A phenylalanine on one strand of the target, a Mov34/MPN/PAD-1 family protein from Bacillaceae, lies where the helices and short strand of an 86-residue minibinder converge.

Target sequence: MRNNKLTLIQVAHDELLEHCRSELPYEACGIVSGVNNTVISVWKLKNEIKSEKRYFVSKETVQQIFSEISCKGEDVLGIYHSHPKTSPVPSKFDLMNHPYQQVKMIIVSLKRKEPVIKCYEIVNQKFLETTLIVN

Starting binder: QSAAFLLREAELLEDLEEFPESIRSMSDEEIEEEFERMVRSFLREGGDPEEFMEVFARFFRENGYFMFFSAEDLSEEFFERVLEEQ

Predicted structure:
């Protein structure tokens, strides 16, 4: 296991979870950014379709957020989405659709009352759980 | 890649060209119906589920969209059901 770690400052971790809870029964999605593998900023996206199982964000929205992240001098560190009714395991489609190897996939499962958050490294359409640290 | 695959890919990509704009004004049921139609058409032409998922995901990834499905969506059971409804 040669996994990178992803660290979230407490405020970012809490904001990410609250966003995911607040969007129920719908999926939530967002981008996390920061420096040196430490997440400082959470960029909440709006699902542009109404679905409990599917999430869509236009390329214009994604490009705007990436531009804003760059203007803050931060790097995109992860992309998160929630599973309102399923476990925090990536789907086959999630693996095929993941845009960059350097970007972590974060899944928040709300299947159970206590949320479960998992972080993954995605390489060649395979996933490997990485350590997620909250500071 | 075979000529048959390239034709199936081209037909799916043609459907996908308008899909991102279309789904923004559709109900969840309409999105489901349109998605299942594309799946069924692709499989009918001799494609398989993995080929469909690869073309579909690549389209969104390469065009800068974010699209996600639950782990239960696009399962083997999903594809079997879509074929049986034909």
């Amino acid at each position: 296991m040669r996994n990178n770690k992803l660290t979230l400052i407490q405020v970012a971790h809490d904001e990410l979870l609250e966003h995911c809870r607040s969007e129920l029964p719908y999926e939530a999605c967002g981008i996390v950014s920061g420096v040196n593998n430490t997440v400082i900023s959470v960029w909440k996206l709006k699902n542009e379709i109404k679905s409990e199982k599917r999430y869509f964000v236009s390329k214009e929205t994604v490009q705007q957020i990436f531009s804003e992240i760059s203007c803050k001098g931060e790097d995109v560190l992860g992309i998160y989405h929630s599973h309102p009714k399923t476990s925090p395991v990536p789907s086959k489609f999630d693996l095929m659709n993941h845009p960059y190897q350097q970007v972590k996939m974060i899944i928040v499962s709300l299947k159970r009352k206590e949320p479960v958050i998992k972080c993954y490294e995605i390489v060649n359409q395979k996933f490997l759980e990485t350590t997620l640290i909250v500071n | 890649q075979s000529a048959a695959f390239l034709l199936r890919e081209a037909e799916l990509l043609e459907d996908l060209e308008e899909f991102p704009e279309s789904i923004r004004s559709m109900s969840d049921e309409e999105i489901e119906e349109e998605f299942e139609r594309m799946v069924r058409s692709f499989l009918r032409e001799g494609g398989d589920p993995e080929e469909f998922m690869e073309v579909f995901a690549r389209f969104f990834r390469e065009n800068g969209y974010f699209m996600f499905f639950s782990a239960e969506d696009l399962s083997e059971e999903f594809f079997e059901r879509v074929l049986e409804e034909q």

Every structure and outcome here is computed, and no binding has been measured. Each step mutates the best design so far and is compared with it.

## Step 1: Position 31

Binder Ile31, in the second helix, rests against target Ile49. What does Ile31Val do? The predicted effect is negative. Valine only grazes target Ile49 and Arg54, and binder Arg24 trades its salt bridge with target Glu48 for one with Glu60. The shorter side chain may let the helices shift.

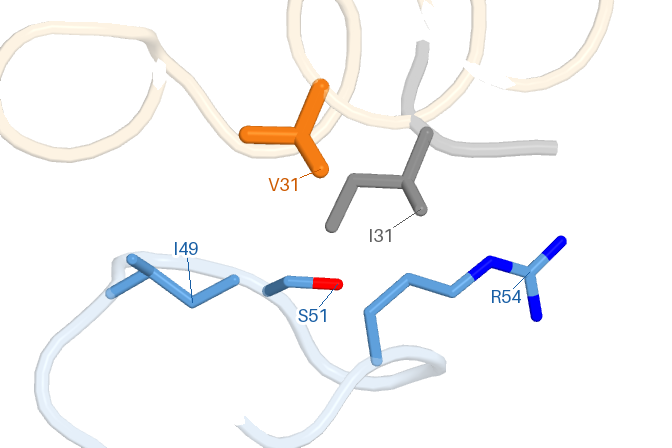
Ile31Val near target Ile49, Ser51 and Arg54, with the old side chain gray, the new one orange and target residues blue. Only one of the repeated predictions is pictured each time, with dashes for its possible hydrogen bonds; the description keeps to bonds found in a majority of the models.

## Step 2: Position 66

On the binder's strand, Phe66 fills a hydrophobic pocket of target Ile31, Leu45, Val62 and Ile79. How does Phe66Leu fare? The prediction is essentially unchanged, and the mutation is set aside. Leucine keeps only the Val62 packing and the backbone hydrogen bond to target Val57, suggesting that a ring is optional.

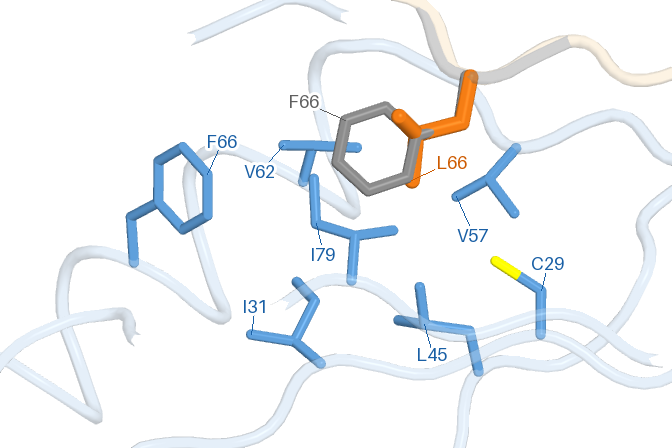
Phe66Leu among target Ile31, Leu45, Val62 and Ile79.

## Step 3: Position 28

Binder Asp28, in the second helix, touches target Ser51 and forms a salt bridge with Arg54. What follows from Asp28His? The modelled interface holds level, so aspartate stays. A new backbone hydrogen bond to target Lys50 perhaps offsets the lost bridge.

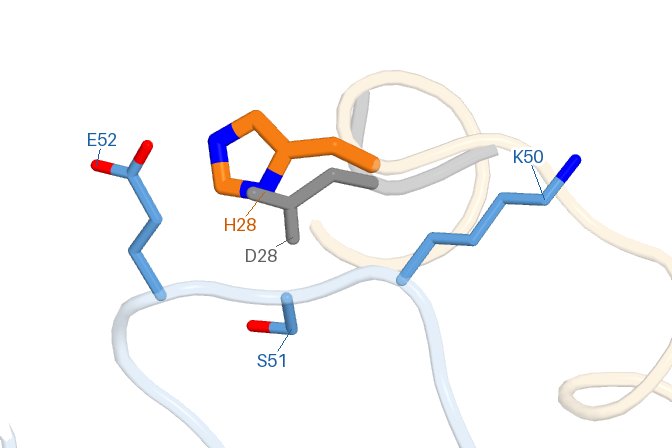
Asp28His near target Lys50, Ser51 and Glu52, with the old binder overlaid on the new pose.

## Step 4: Positions 54 and 66

Binder Glu54, in the third helix, brushes target Met96, while Phe66 occupies its pocket. What about Glu54Thr + Phe66Met? The pair is inferior by the score. Threonine still brushes Met96, and methionine retains target Leu45, Val62 and Ile79. Since leucine gave up more at no cost, the contacts do not explain this result.

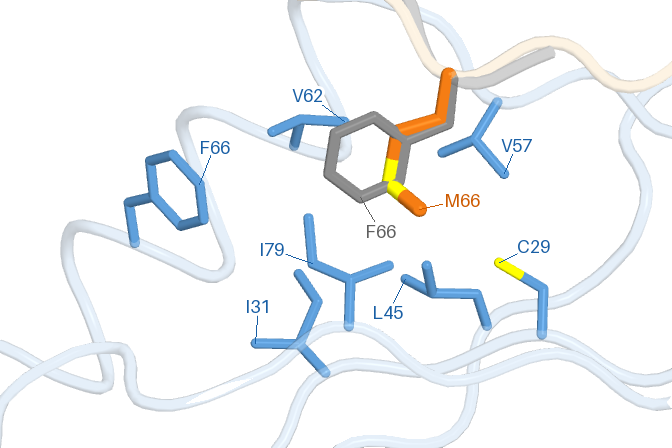
Phe66Met among target Ile31, Leu45, Val62 and Ile79.

## Step 5: Position 73

Asp73, in the loop after the binder's strand, also pairs with target Arg54. Does Asp73Ala matter? The predicted effect is neutral, and it is not adopted. Alanine scarcely reaches Arg54, but binder Asp28 and Glu32 remain, probably making this bridge dispensable.

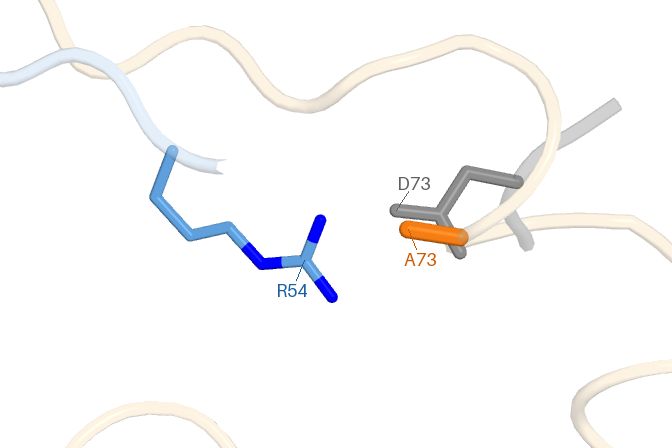
Asp73Ala beside target Arg54.

## Step 6: Positions 32 and 74

Binder Glu32, in the second helix, forms a salt bridge with target Arg54, and loop residue Leu74 leans on target Phe93. What comes of Glu32Lys + Leu74Ala? The modelled interface deteriorates. Lysine hardly meets Arg54, and alanine has no lasting contact. Either a positive charge near arginine or the lost packing could be responsible.

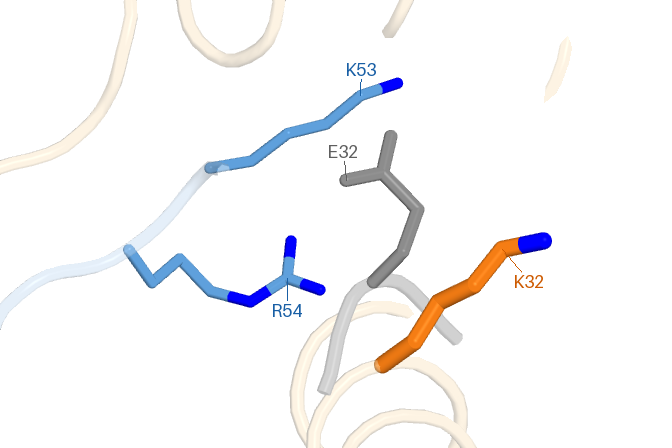
Glu32Lys near target Lys53 and Arg54.

## Step 7: Positions 24 and 69

In the binder's first helix, Arg24 pairs with target Glu48 and touches Phe56. Binder Phe69, just past the strand, lies against target Arg54 and Phe93. How does Arg24Ala + Phe69Pro turn out? It is predicted to destabilize the complex, and the model cannot place the binder reliably. Proline may distort the strand's exit, though losing arginine could also contribute.

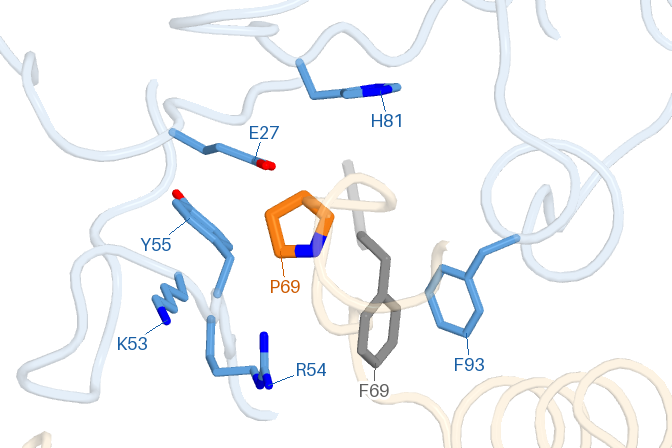
Phe69Pro with target Arg54, Tyr55 and Phe93.

## Step 8: Positions 68 and 69

Binder Phe68, on the strand, contacts target Cys29, Tyr55 and His81, while Phe69 meets Arg54 and Phe93. What happens with Phe68His + Phe69Leu? The modelled interface improves, and both mutations are carried forward. Histidine hydrogen-bonds to target Glu27, His81, His83 and Asp94, and leucine keeps Phe93. A ring that can donate and accept hydrogen bonds plausibly suits this polar pocket, although neither mutation is tested alone.

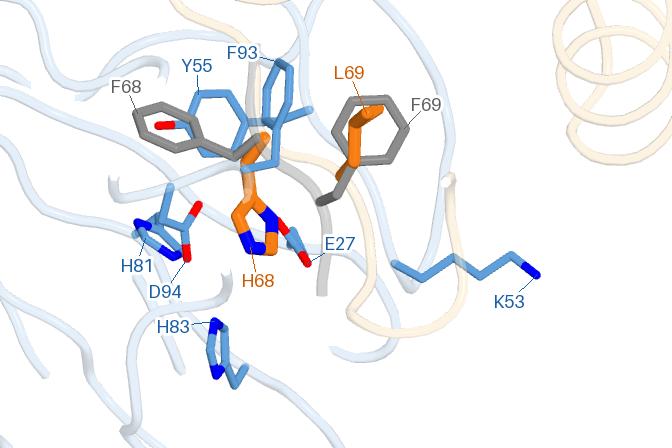
Phe68His + Phe69Leu with target Glu27, His81, His83, Phe93 and Asp94.

## Step 9: Position 70

Binder loop residue Ser70 touches target Lys53 and shares a backbone hydrogen bond with it. What does Ser70Pro bring? The predicted effect is positive, and proline is kept. It forfeits that bond but nestles against Lys53 and Arg54. Binder His68 loses its hydrogen bond to target His83 and gains one to the Lys53 backbone, while the Leu69 backbone bonds to target Ser91. Proline may stiffen the loop in a useful shape.

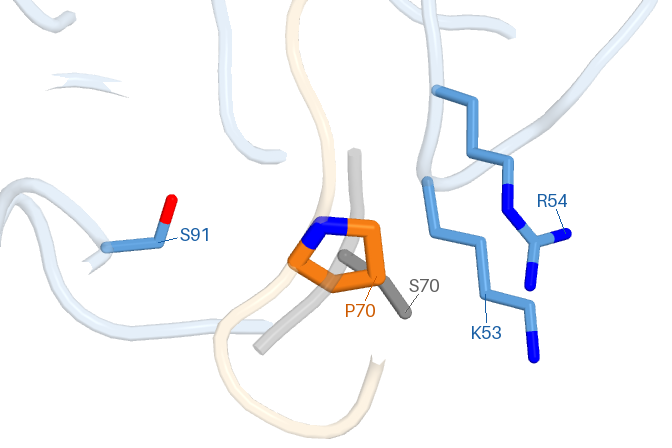
Ser70Pro near target Lys53, Arg54 and Ser91.

## Step 10: Position 56

The binder's own Phe56, in the third helix, sits against target Phe93. How does Phe56Val compare? It is inferior by the score. Valine still reaches Phe93, but binder His68 no longer packs against target His83. A small, branched residue probably supports the helix and its surroundings less well.

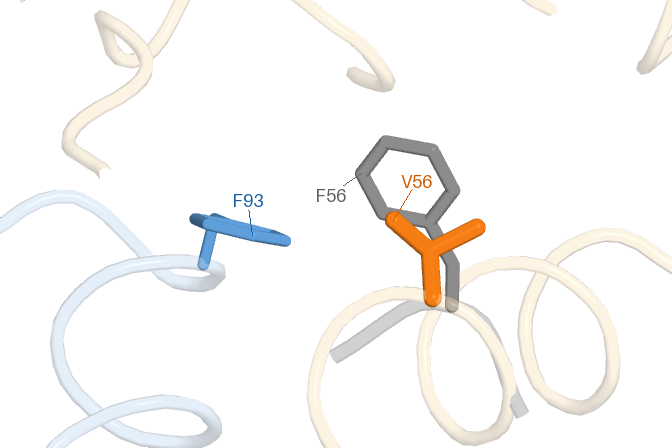
Binder Phe56Val beside target Phe93.

## Step 11: Positions 24 and 69

Binder Arg24 pairs with target Glu48, and Leu69 contacts Arg54, Phe93 and Ser91. Where does Arg24Tyr + Leu69Ile lead? The score barely moves, and neither is retained. Tyrosine hydrogen-bonds to Glu48 and packs against target Ile49 and Phe56, while isoleucine keeps the packing but loses the Ser91 bond. Gains and losses may cancel.

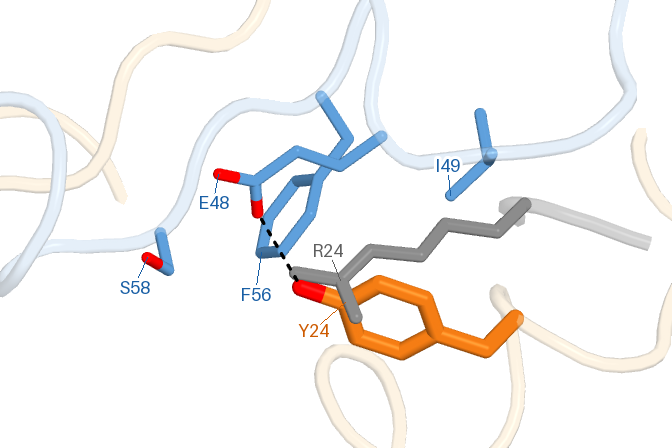
Arg24Tyr with target Glu48, Ile49 and Phe56.

## Step 12: Position 69

Binder Leu69 lies against target Arg54 and Phe93, its backbone bonded to Ser91. What is the effect of Leu69Met? The modelled interface deteriorates sharply. Methionine keeps the packing and loses the Ser91 bond, as isoleucine did. Here, however, binder His68 also loses hydrogen bonds to target His81 and Lys53, so the flexible chain may be unsettling its neighbor.

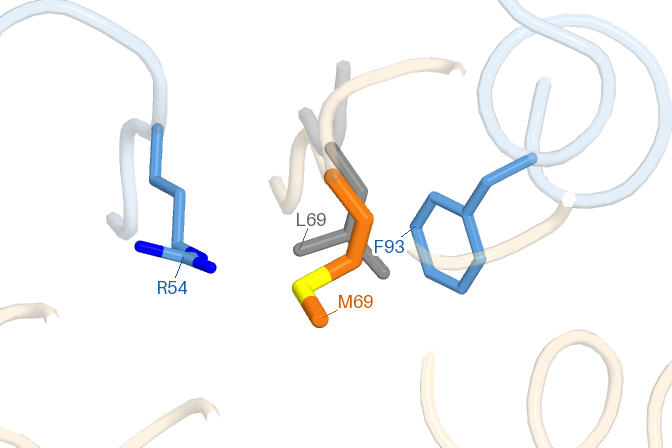
Leu69Met with target Arg54 and Phe93.

## Step 13: Positions 23 and 68

Binder Ile23, in the first helix, covers target Ile49 and Phe56, and His68 bonds within the polar pocket. How does Ile23Val + His68Tyr perform? The predicted effect is strongly negative. Valine loses Phe56. Tyrosine packs much as phenylalanine did, without the hydrogen bonds to target Glu27, His81 and Asp94. It may be too bulky to make them, but valine could share the blame.

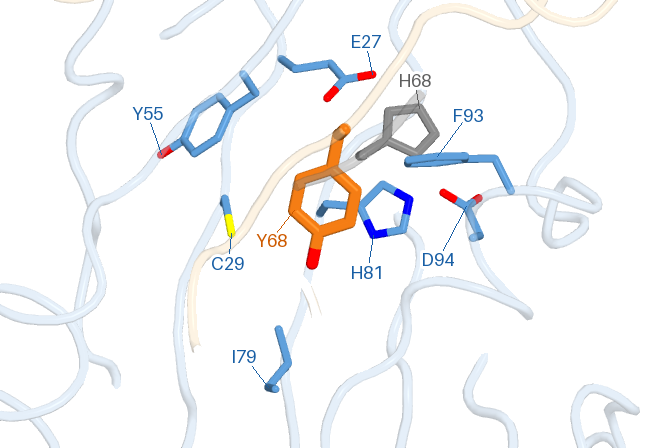
His68Tyr among target Glu27, Cys29, Tyr55, His81 and Asp94.

## Step 14: Positions 66 and 74

Binder Phe66 fills the hydrophobic pocket, while Leu74 now has no persistent target contact. What does Phe66Leu + Leu74Phe yield? The pair is predicted to stabilize the complex and is carried forward. Leucine contacts target Ile31, Tyr55, Val62 and Ile79, and Phe74 makes no lasting contact. Phe66Leu was neutral earlier, so the gain may reflect its changed surroundings or an indirect effect of Phe74.

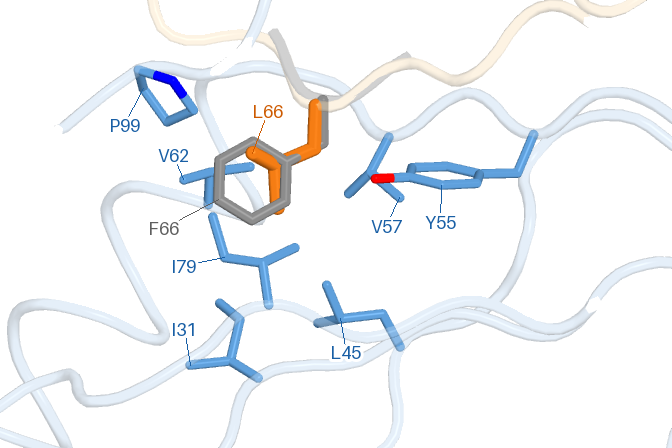
Phe66Leu among target Ile31, Tyr55, Val62 and Ile79.

## Step 15: Positions 20 and 24

In the binder's first helix, Pro20 touches target Phe56 and Arg24 pairs with Glu48. What changes with Pro20Ala + Arg24Lys? The predicted effect is negligible, so the pair is dropped. Alanine only skims Phe56, but lysine preserves the salt bridge, suggesting that either positive side chain can serve.

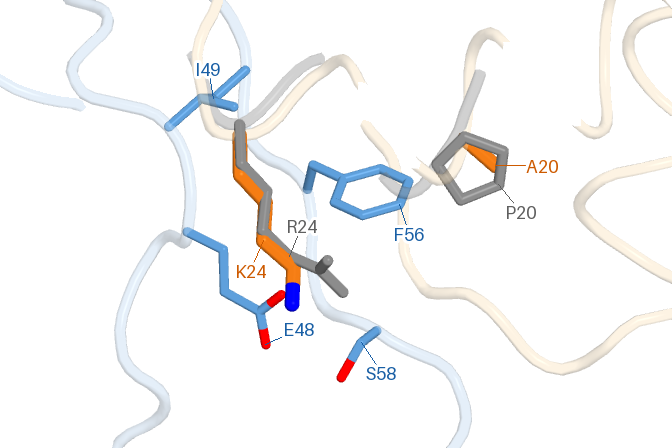
Pro20Ala + Arg24Lys near target Glu48, Ile49 and Phe56.

## Step 16: Positions 28 and 61

Binder Asp28 engages target Ser51, Lys53 and Arg54. Binder Arg61, in the third helix, bonds to the target Met96 backbone and touches Asn97 and His98. What about Asp28Glu + Arg61Gln? The predicted effect is negative. Glutamate keeps Ser51 and Arg54 but loses Lys53, and glutamine bonds to the His98 backbone instead. Altered reach at either position could be the cause.

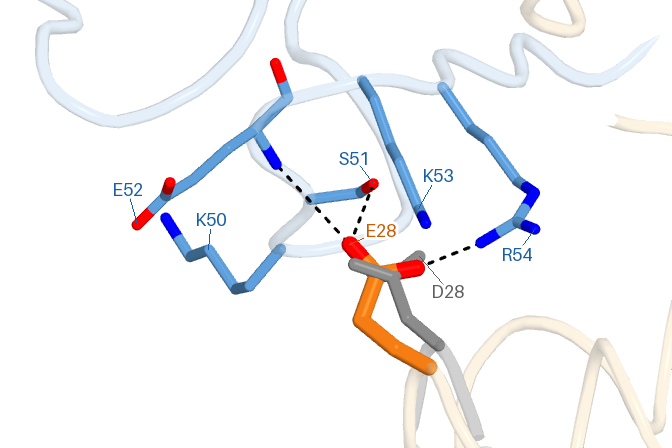
Asp28Glu with target Ser51, Lys53 and Arg54.

## Step 17: Positions 23 and 54

Binder Ile23 rests on target Ile49 and Phe56, while Glu54 grazes Met96 and Gln125. How does Ile23Asp + Glu54His fare? It is predicted to destabilize the complex severely, leaving no trustworthy pose. Burying a charge against hydrophobic residues is the likelier cause, though it is not isolated.

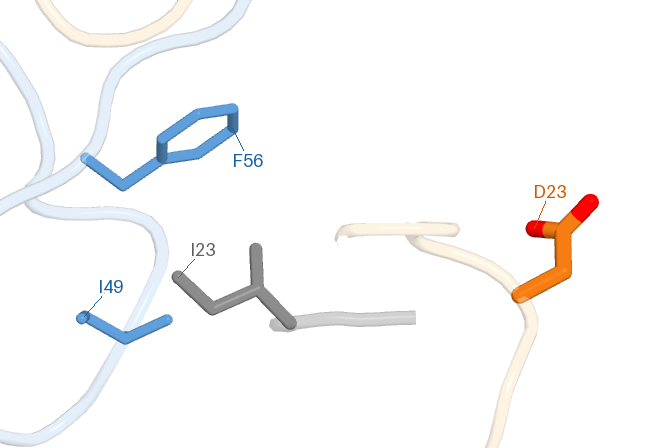
Ile23Asp near target Ile49 and Phe56, with the variant overlaid on the earlier pose.

## Step 18: Positions 63 and 68

Binder Asn63, in the third helix, skims target Lys59, and His68 bonds to Glu27, His81 and Asp94. What results from Asn63Gln + His68Gln? The pair is far inferior by the score. Gln63 remains peripheral, while Gln68 keeps its backbone pairing with target Tyr55 but loses the pocket's hydrogen bonds. Polarity without histidine's geometry appears insufficient.

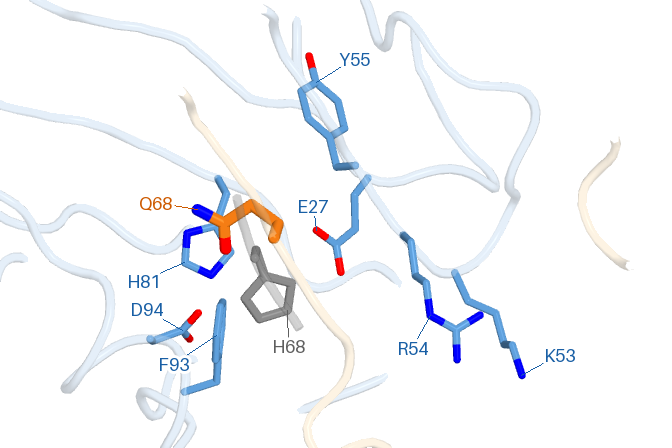
His68Gln among target Glu27, Tyr55, His81 and Asp94.

## Step 19: Position 67

On the binder's strand, Met67 contacts target Phe56 and Phe93. What does Met67Gln do? The modelled interface deteriorates greatly. Glutamine touches both rings and adds a backbone hydrogen bond to target Asn97, but binder His68 loses its bond to Lys53. A polar amide is probably costly to bury between aromatic rings.

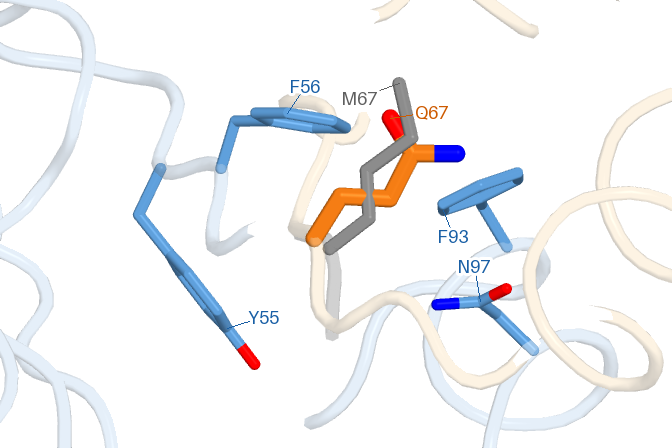
Met67Gln with target Phe56, Phe93 and Asn97.

## What the target wants

The best design comes from step 14 and carries Phe66Leu + Phe68His + Phe69Leu + Ser70Pro + Leu74Phe. It is far superior to the start by the score, and its interface is predicted with confidence.

Final binder: QSAAFLLREAELLEDLEEFPESIRSMSDEEIEEEFERMVRSFLREGGDPEEFMEVFARFFRENGYLMHLPAEDFSEEFFERVLEEQ

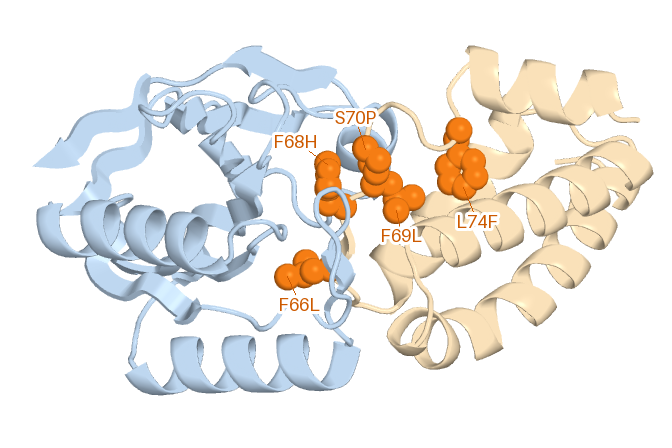
The final complex, with the target pale blue, the binder pale orange and the mutated side chains as orange spheres.

The predictions favor a binder strand that pairs with the backbone of target Tyr55 and Val57. Along it, they favor leucine or phenylalanine at 66 for the hydrophobic pocket, methionine at 67 against target Phe56 and Phe93, and histidine at 68 for target Glu27, His81 and Asp94. Leucine at 69 and proline at 70 suit the following loop.

On the binder's helices, they favor full-sized hydrophobic residues at 23, 31 and 56, a partner for target Glu48 at 24, and acidic residues near target Arg54, although individual bridges at 28 and 73 appear expendable. They argue against glutamine at 67, methionine at 69 and valine at 31 or 56. Paired mutations also suggest avoiding a charge at 23, lysine at 32, proline at 69, and tyrosine or glutamine in place of His68.